The binder covers a surface made of helices, strands and loops on a tail assembly chaperone from unclassified Caudoviricetes. Many side chains there are acidic, with basic, polar and nonpolar ones among them. The binder is an antibody Fv, with a heavy and a light variable domain. All the structures here are models, so read every effect on binding as computed rather than measured.

Target sequence, possibly one domain of the protein: MTTIKLSVTENEKHFDLEVASGETVELKVVEFTVADIIKVVELQEPLFNGASSKKMTALEVNKLMCSRIVCAVKRRDNNEHFWQIDDIEDFDFDEFPANLLKAIATMVDEVNPVVNDIEGEKKSS

Starting design: VH: QVQLVQSGAEVKKPGASVKVSCKASGYKLTNYGIHWVRQAPGQGLEWMGYINPLLDKTKYNEKFKGKATMTSDTSASTAYMELSSLRSDDTAVYYCARSANSMNIAFGYWGQGTTVTVSS VL: DIVMTQSPSTLSASVGDRVTITCKASQSIYRYLAWYQQKPGKAPKLLISDASTLQSGVPSRFSGSGSGTEFTLTISSLQPDDFATYFCQQYRRKPVTFGQGTKLEIK

In silico complex, binder last:
Amino acid sequence: MTTIKLSVTENEKHFDLEVASGETVELKVVEFTVADIIKVVELQEPLFNGASSKKMTALEVNKLMCSRIVCAVKRRDNNEHFWQIDDIEDFDFDEFPANLLKAIATMVDEVNPVVNDIEGEKKSS
Amino acid sequence: QVQLVQSGAEVKKPGASVKVSCKASGYKLTNYGIHWVRQAPGQGLEWMGYINPLLDKTKYNEKFKGKATMTSDTSASTAYMELSSLRSDDTAVYYCARSANSMNIAFGYWGQGTTVTVSS
Amino acid sequence: DIVMTQSPSTLSASVGDRVTITCKASQSIYRYLAWYQQKPGKAPKLLISDASTLQSGVPSRFSGSGSGTEFTLTISSLQPDDFATYFCQQYRRKPVTFGQGTKLEIK
């Protein structure tokens, strides 16, 4: 009888963040749990209010990006989320350089790819 | 083991200021925001705002902008709220609070409360 | 601001009764609701978060249910220690807001 083995590999990316106080915080980007996915959807849902196909503002695009960041970024020392969920609503990331937030968002997308993009996208590399 | 201990009761005259302290122990102050909630005599609870001690970021309930100033001293593991230009309707119990975990703003930890009485 | 409305404002009950307290939100807060118990002279105590998640150390006779705009706190068999004021709180949007409270009194 043939035995089937399944391997589960965690896909994490580690990074350190120096905040304005000079403190270094050890962080990681983790795969979303089901609870995280639900939270992300709930945070994003007001941005699609009306569904009237109007373009999103820069603030709304930033909120989409930040909702995924908040849910995927944890402290390495205690496995708690670094940003609290409600920080997104206030757009309180002004103390972070935009390129830093984009770099973190890129790591989040590498660990948590958007499922439906694979079917319609062809890219080299 | 997580504990928030507030400064003692204050009696003030109208026009004065008061600064309430909230000393955190059992965790690192910079890991969680500190929220302030007031309760006027015989009344419900009102959220006043919060401070993120790591980022020195505050958010105030619009009702309390200009009345309350929230600060922190991470080296002393202590958050502060100052109330200015006190009036008799500022008489209340003031609580500091912290969320139970990082995924919600459900306050699992509360200070014992600080009674501020404003009377002539 | 999201307005949280509790009912009833006062509830008289006897030890052993099943009691239900209702909290309604002025707009959807999904499951972002907490319940607190407060006794005179003391800080509120968190009973339930995320509408239905019982906090550690809280007796199992307490339960929460609901989502969206309507939520209930249920005490399945009332005990003497349960006579207190109960508050709901939403944390979907700032400012964080509380219900006006429900005072649970001995009959």

Numbering runs sequentially along each chain shown and follows no antibody scheme. Each mutant is made from the working design, the best so far, and compared with it.

Problem: What happens on changing heavy leucine 54 to asparagine, in CDR-H2?

Solution: Predicted binding is greatly reduced. The leucine rests against target Val19, Val25 and Phe82, whereas the mutant cannot be placed on the target with confidence. A polar amide is probably a poor match for this nonpolar patch. Leucine stays.

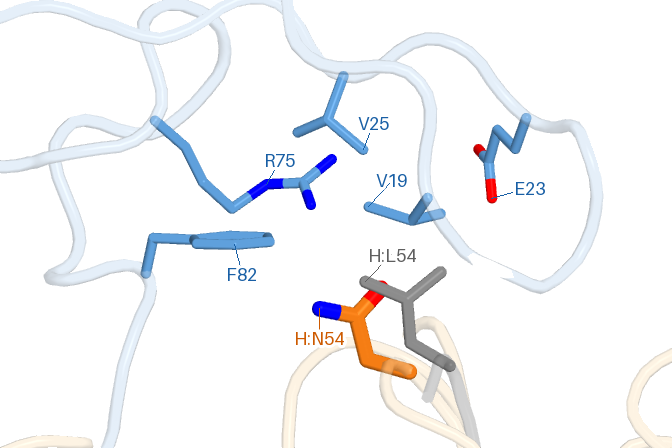
Heavy leucine 54 to asparagine near target Val19, Val25 and Phe82, with the old side chain gray, the new one orange and target residues blue. Dashes in these pictures mark polar contacts in a single prediction; the text goes by what most predictions agree on, which may be fewer bonds.

Problem: How does light arginine 92 to valine, in CDR-L3, fare?

Solution: This mutant is a poorer predicted binder. Arginine forms a salt bridge with target Glu89, while valine only grazes target Asp86. Heavy Lys57 gains a hydrogen bond to the backbone of target Asp92, but that apparently does not offset putting a nonpolar group among acids. Arginine is kept.

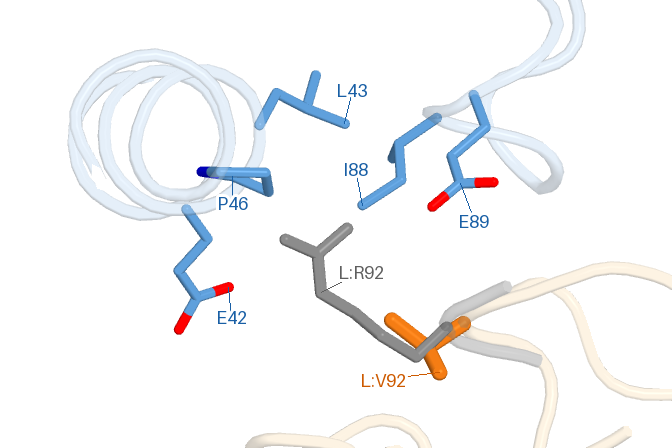
Light arginine 92 to valine, with target Glu42, Pro46 and Glu89.

Problem: In CDR-H1, what is the effect of heavy lysine 28 to glutamate?

Solution: The substitution is computed to be unfavorable. Lysine pairs with target Glu23, and the mutant has no reliable modelled position. Losing that salt bridge, and perhaps bringing two negative charges together, is the likely cost. The working design keeps its lysine.

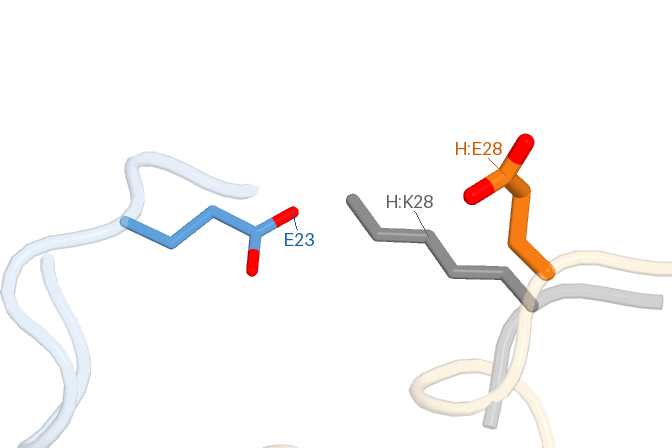
Heavy lysine 28 to glutamate, beside target Glu23.

Problem: What follows from heavy serine 102 to tyrosine, in CDR-H3?

Solution: It is expected to hurt badly. Serine lies against target His81 and hydrogen-bonds to both its backbone and target Glu80. With tyrosine, the arrangement of the complex is uncertain. A rigid aromatic ring may not fit so close to the target's loop, and the mutant is dropped.

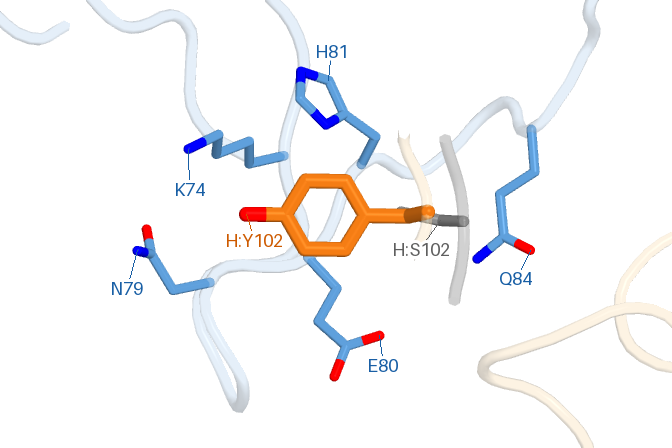
Heavy serine 102 to tyrosine, with target Glu80, His81 and Gln84.

Problem: How does heavy lysine 28 to histidine compare with the working design?

Solution: It is a far poorer predicted binder, so lysine remains. Histidine is shorter and mostly uncharged at neutral pH, and probably cannot replace the salt bridge to target Glu23. There is no trustworthy model of this complex, so contacts cannot explain why it fares worse than glutamate.

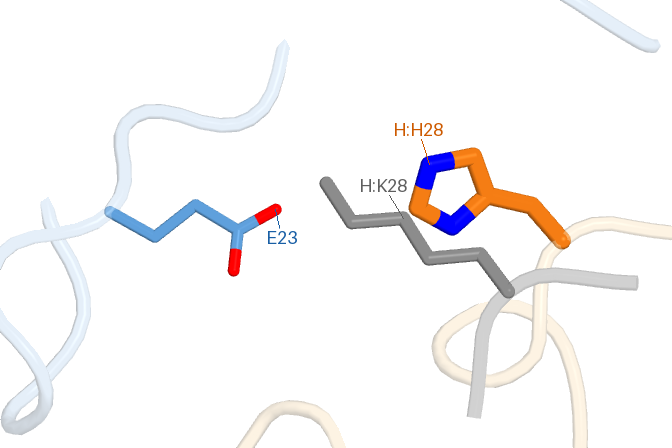
Heavy lysine 28 to histidine, beside target Glu23.

Problem: What does heavy methionine 103 to arginine do in CDR-H3?

Solution: Predicted binding is improved. Methionine nestles against target Lys39, His81 and Ile85. Arginine trades that packing for a salt bridge with target Asp36 and keeps the hydrogen bond from its backbone to target Lys39. Elsewhere, heavy Ile105 stops packing against target Asp86, and light Arg31 is no longer close to the like charge of target Lys39. The better charge pairing plausibly outweighs the lost packing. Heavy Arg103 enters the working design.

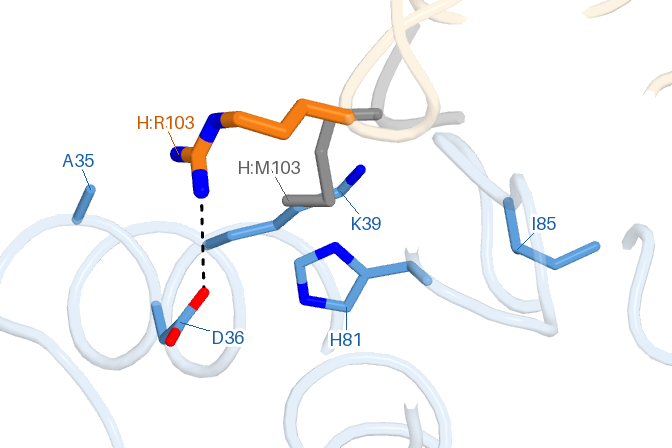
Heavy methionine 103 to arginine, with target Asp36, Lys39, His81 and Ile85.

Problem: What comes of heavy tyrosine 32 to valine, in CDR-H1?

Solution: The change is predicted to be harmful. Tyrosine both leans on target Glu80 and hydrogen-bonds to it, while valine, short and nonpolar, holds no lasting contact. Heavy Lys57 also loses a salt bridge with target Glu95, although heavy Ile105 regains its packing with target Asp86. Tyrosine stays.

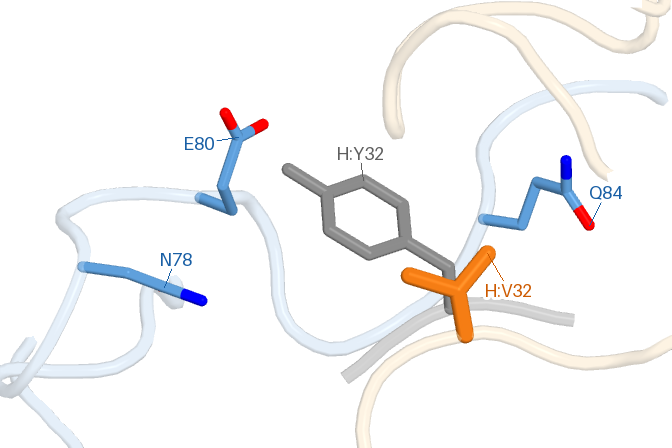
Heavy tyrosine 32 to valine, with target Asn78, Glu80 and Gln84.

Problem: How does the design respond to heavy serine 102 to threonine?

Solution: Predicted binding is essentially unchanged. Threonine retains a hydroxyl and reproduces serine's hydrogen bonds and packing with target Glu80 and His81. Its extra methyl group seems to be accommodated without adding anything, and the working design continues with serine.

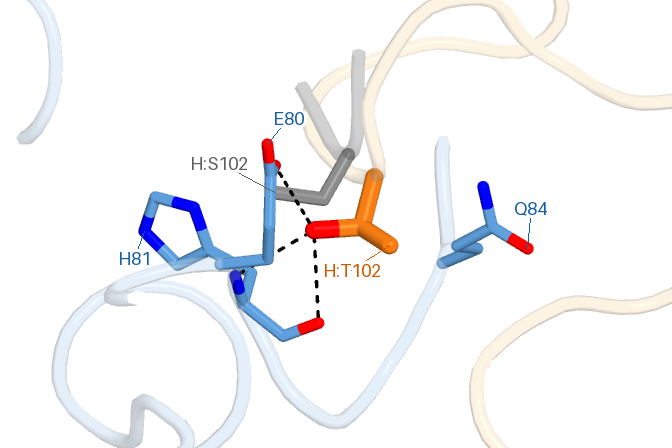
Heavy serine 102 to threonine, with target Glu80, His81 and Gln84.

Problem: What is the result of heavy tyrosine 32 to leucine?

Solution: Predicted binding is reduced. Leucine gives up the hydrogen bond and packing with target Glu80 and merely brushes target Gln84, while light Lys94 loses its packing against target Asp90. Taken with valine, this suggests that the position needs tyrosine's ring, its hydroxyl or both. Tyrosine is retained.

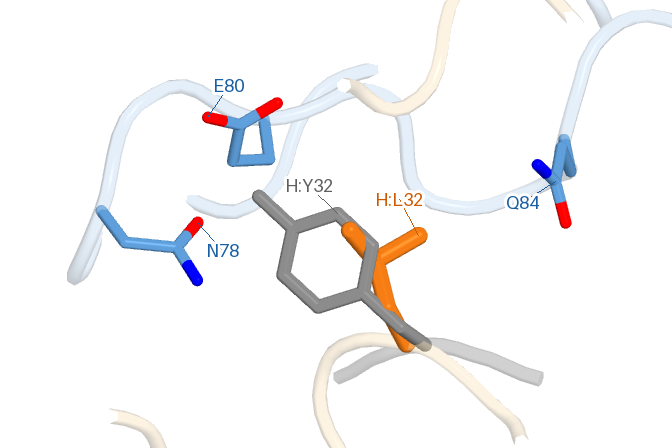
Heavy tyrosine 32 to leucine, with target Asn78, Glu80 and Gln84.

Problem: Where does light arginine 92 to asparagine leave the design?

Solution: It is predicted to be harmless, with no clear gain. In this working design, arginine forms a salt bridge with target Asp87 and a hydrogen bond to the backbone of target Asp86. Asparagine scarcely reaches either. Light Lys94 gains a salt bridge with target Asp86, which may compensate, though heavy Lys57 loses one with target Glu95. A polar residue may suit this spot better than valine, but the two were tried in different backgrounds. Arginine stays.

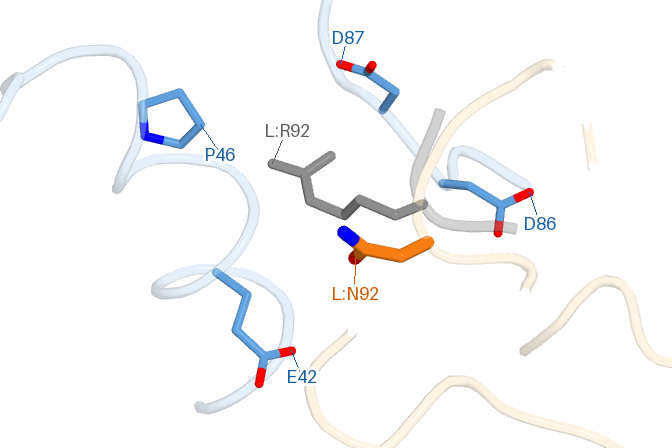
Light arginine 92 to asparagine, with target Glu42, Pro46, Asp86 and Asp87.

Problem: What happens with heavy leucine 54 to lysine?

Solution: It is computed to be strongly unfavorable and is set aside. Leucine touches target Val19, Glu23, Val25 and Phe82, and the mutant yields no dependable binding geometry. Despite the nearby glutamate, the patch is mostly nonpolar, so burying a charge there is probably costly.

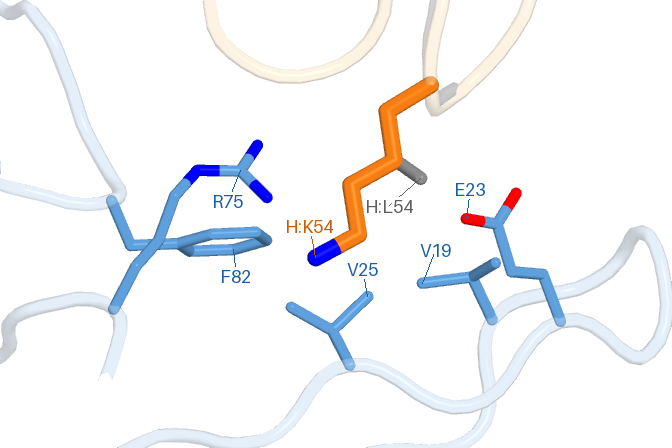
Heavy leucine 54 to lysine, laid onto the earlier design's pose, with target Val19, Glu23, Val25 and Phe82.

Problem: How does heavy serine 102 to lysine fare?

Solution: The mutant is a better predicted binder. Lysine gives up serine's contacts with target Glu80, stays against target His81 and hydrogen-bonds to the backbone of target Phe82. Its own backbone bonds to target Gln84 and to the backbone of target Ile85. Heavy Ile105 picks up packing with target Asp86, while light Arg31 loses its salt bridge with target Glu42. The lysine makes no salt bridge, so the benefit seems to lie in a closer fit along the target's loop. Heavy Lys102 is carried forward.

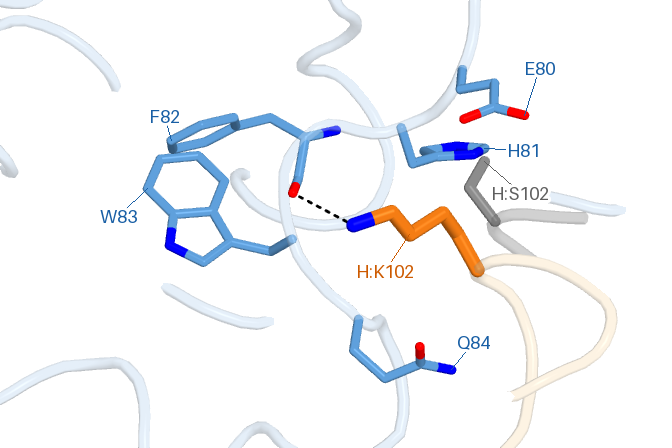
Heavy serine 102 to lysine, with target Glu80, His81, Phe82 and Gln84.

Problem: What is the effect of heavy lysine 102 to phenylalanine?

Solution: Predicted binding is sharply reduced, and lysine stays. The models do not settle on a placement for this mutant. A phenylalanine side chain cannot donate lysine's hydrogen bond to the backbone of target Phe82. Since tyrosine also fares badly while the long, flexible lysine does well, the trouble is more likely a broad, rigid ring than length.

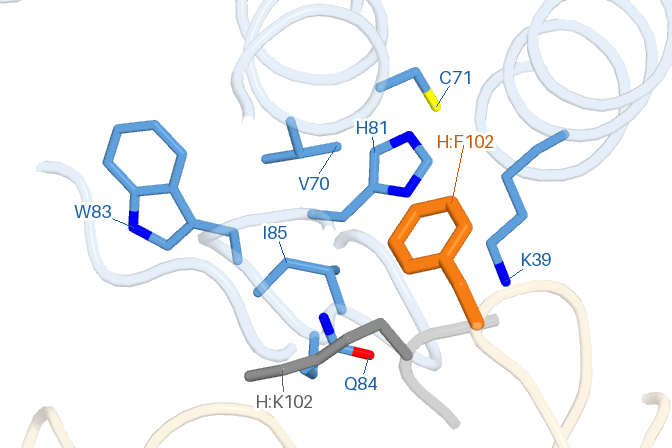
Heavy lysine 102 to phenylalanine, with target His81, Trp83, Gln84 and Ile85.

Problem: In CDR-H2, what does heavy leucine 55 to phenylalanine do?

Solution: The substitution is computed to be about neutral. Leucine contacts target Val19 and Glu95, and phenylalanine adds target Phe82 and Phe96 to these. There appears to be room for a ring, but the contacts do not explain why the wider packing brings no gain. Leucine is kept.

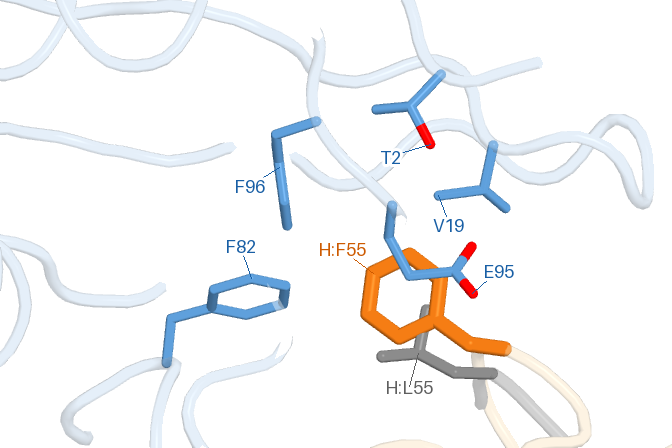
Heavy leucine 55 to phenylalanine, with target Val19, Phe82, Glu95 and Phe96.

Problem: What comes of heavy arginine 103 to tyrosine?

Solution: Predicted binding is about the same. Tyrosine replaces the salt bridge to target Asp36 with a hydrogen bond, lies against target Ala35, Lys39, His81 and Ile85, and bonds through its backbone to target Lys39. Hydrogen bonds also appear from heavy Thr30 to target Arg75 and from heavy Lys102 to target His81, while heavy Leu55 loses contact with target Glu95. The gains may balance the lost charge pair. Arginine remains in the working design.

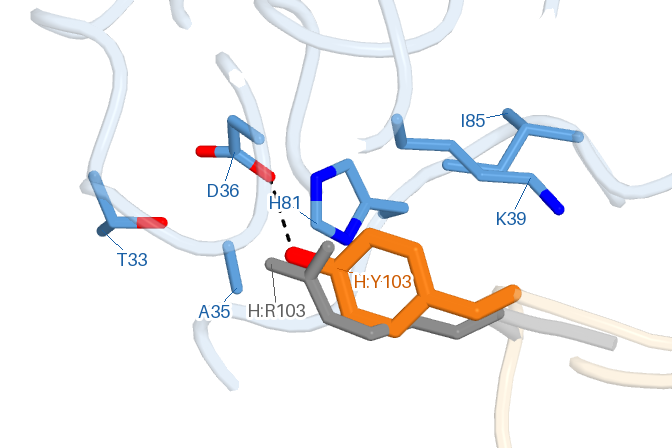
Heavy arginine 103 to tyrosine, with target Ala35, Asp36, Lys39, His81 and Ile85.

Problem: How does the design respond to heavy glycine 33 to asparagine, in CDR-H1?

Solution: The change is expected to help, and heavy Asn33 is adopted. Glycine has no stable contact, and asparagine only skims target Gln84. Nearby, heavy Lys102 gains packing with target Gln84 and a hydrogen bond to the backbone of target His81. Against that, heavy Asn101 and Ile105 lose backbone hydrogen bonds, light Lys94 loses a salt bridge with target Asp87, and heavy Arg103 nears the like charge of target Lys74. These mixed shifts do not clearly explain the gain, which may come indirectly from the shape of the loops.

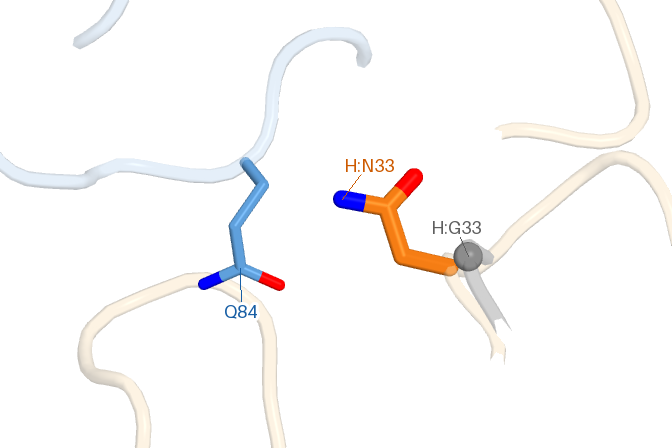
Heavy glycine 33 to asparagine, beside target Gln84.

Problem: In this working design, what does heavy leucine 54 to asparagine do?

Solution: It is predicted to be harmful, though less so than in the starting design. Leucine's packing against target Val19 and Phe82 dwindles to glancing contact with those residues and target Ala20, and light Arg93 loses a salt bridge with target Asp87. The substitutions adopted since the start may cushion the loss, but the patch still appears to prefer a nonpolar partner. Leucine stays.

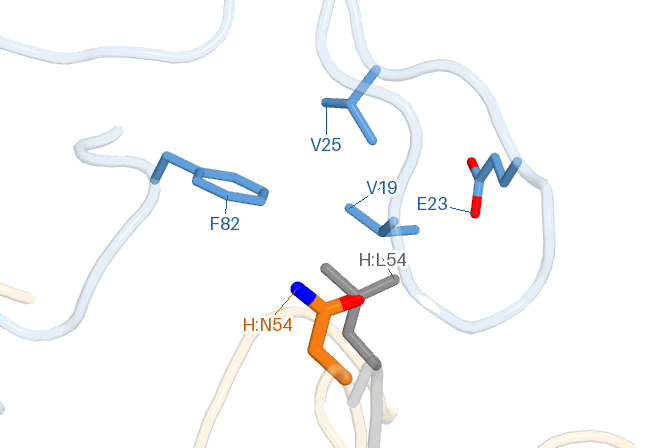
Heavy leucine 54 to asparagine, with target Val19, Glu23, Val25 and Phe82.

The best design overall carries three heavy-chain substitutions: glycine 33 to asparagine, serine 102 to lysine and methionine 103 to arginine. It is a far better predicted binder than the start, and its interface is modelled with confidence.

Final design: VH: QVQLVQSGAEVKKPGASVKVSCKASGYKLTNYNIHWVRQAPGQGLEWMGYINPLLDKTKYNEKFKGKATMTSDTSASTAYMELSSLRSDDTAVYYCARSANKRNIAFGYWGQGTTVTVSS VL: DIVMTQSPSTLSASVGDRVTITCKASQSIYRYLAWYQQKPGKAPKLLISDASTLQSGVPSRFSGSGSGTEFTLTISSLQPDDFATYFCQQYRRKPVTFGQGTKLEIK

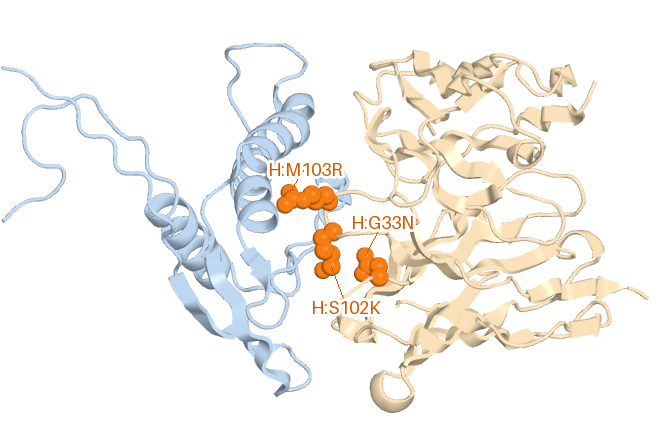
The final complex, with the target pale blue, the binder pale orange and the side chains that differ from the start as orange spheres.

Against this target, the predictions favor a CDR-H3 that hydrogen-bonds along the loop from target His81 to Ile85. Lysine does best among the residues tried at heavy 102, with serine and threonine workable. At heavy 103 they favor a long side chain whose polar end reaches target Asp36, either arginine or tyrosine. In CDR-H1 they favor heavy Lys28 opposite target Glu23, heavy Tyr32 against target Glu80, and asparagine over glycine at heavy 33.

The nonpolar patch around target Val19 and Phe82 is best met by leucine at heavy 54, with leucine or phenylalanine at heavy 55. Basic residues meet the surrounding acids in the model: heavy Lys57 and Lys59 pair with target Asp92 and Asp90, and light Arg31, Arg93 and Lys94 with target Glu42, Asp87 and Asp86, although no mutant tests these positions directly. Light 92 accepts arginine or asparagine.

The predictions argue against polar or charged residues at heavy 54, aromatic rings at heavy 102, loss of the positive charge at heavy 28, aliphatic replacements for heavy Tyr32, and valine at light 92.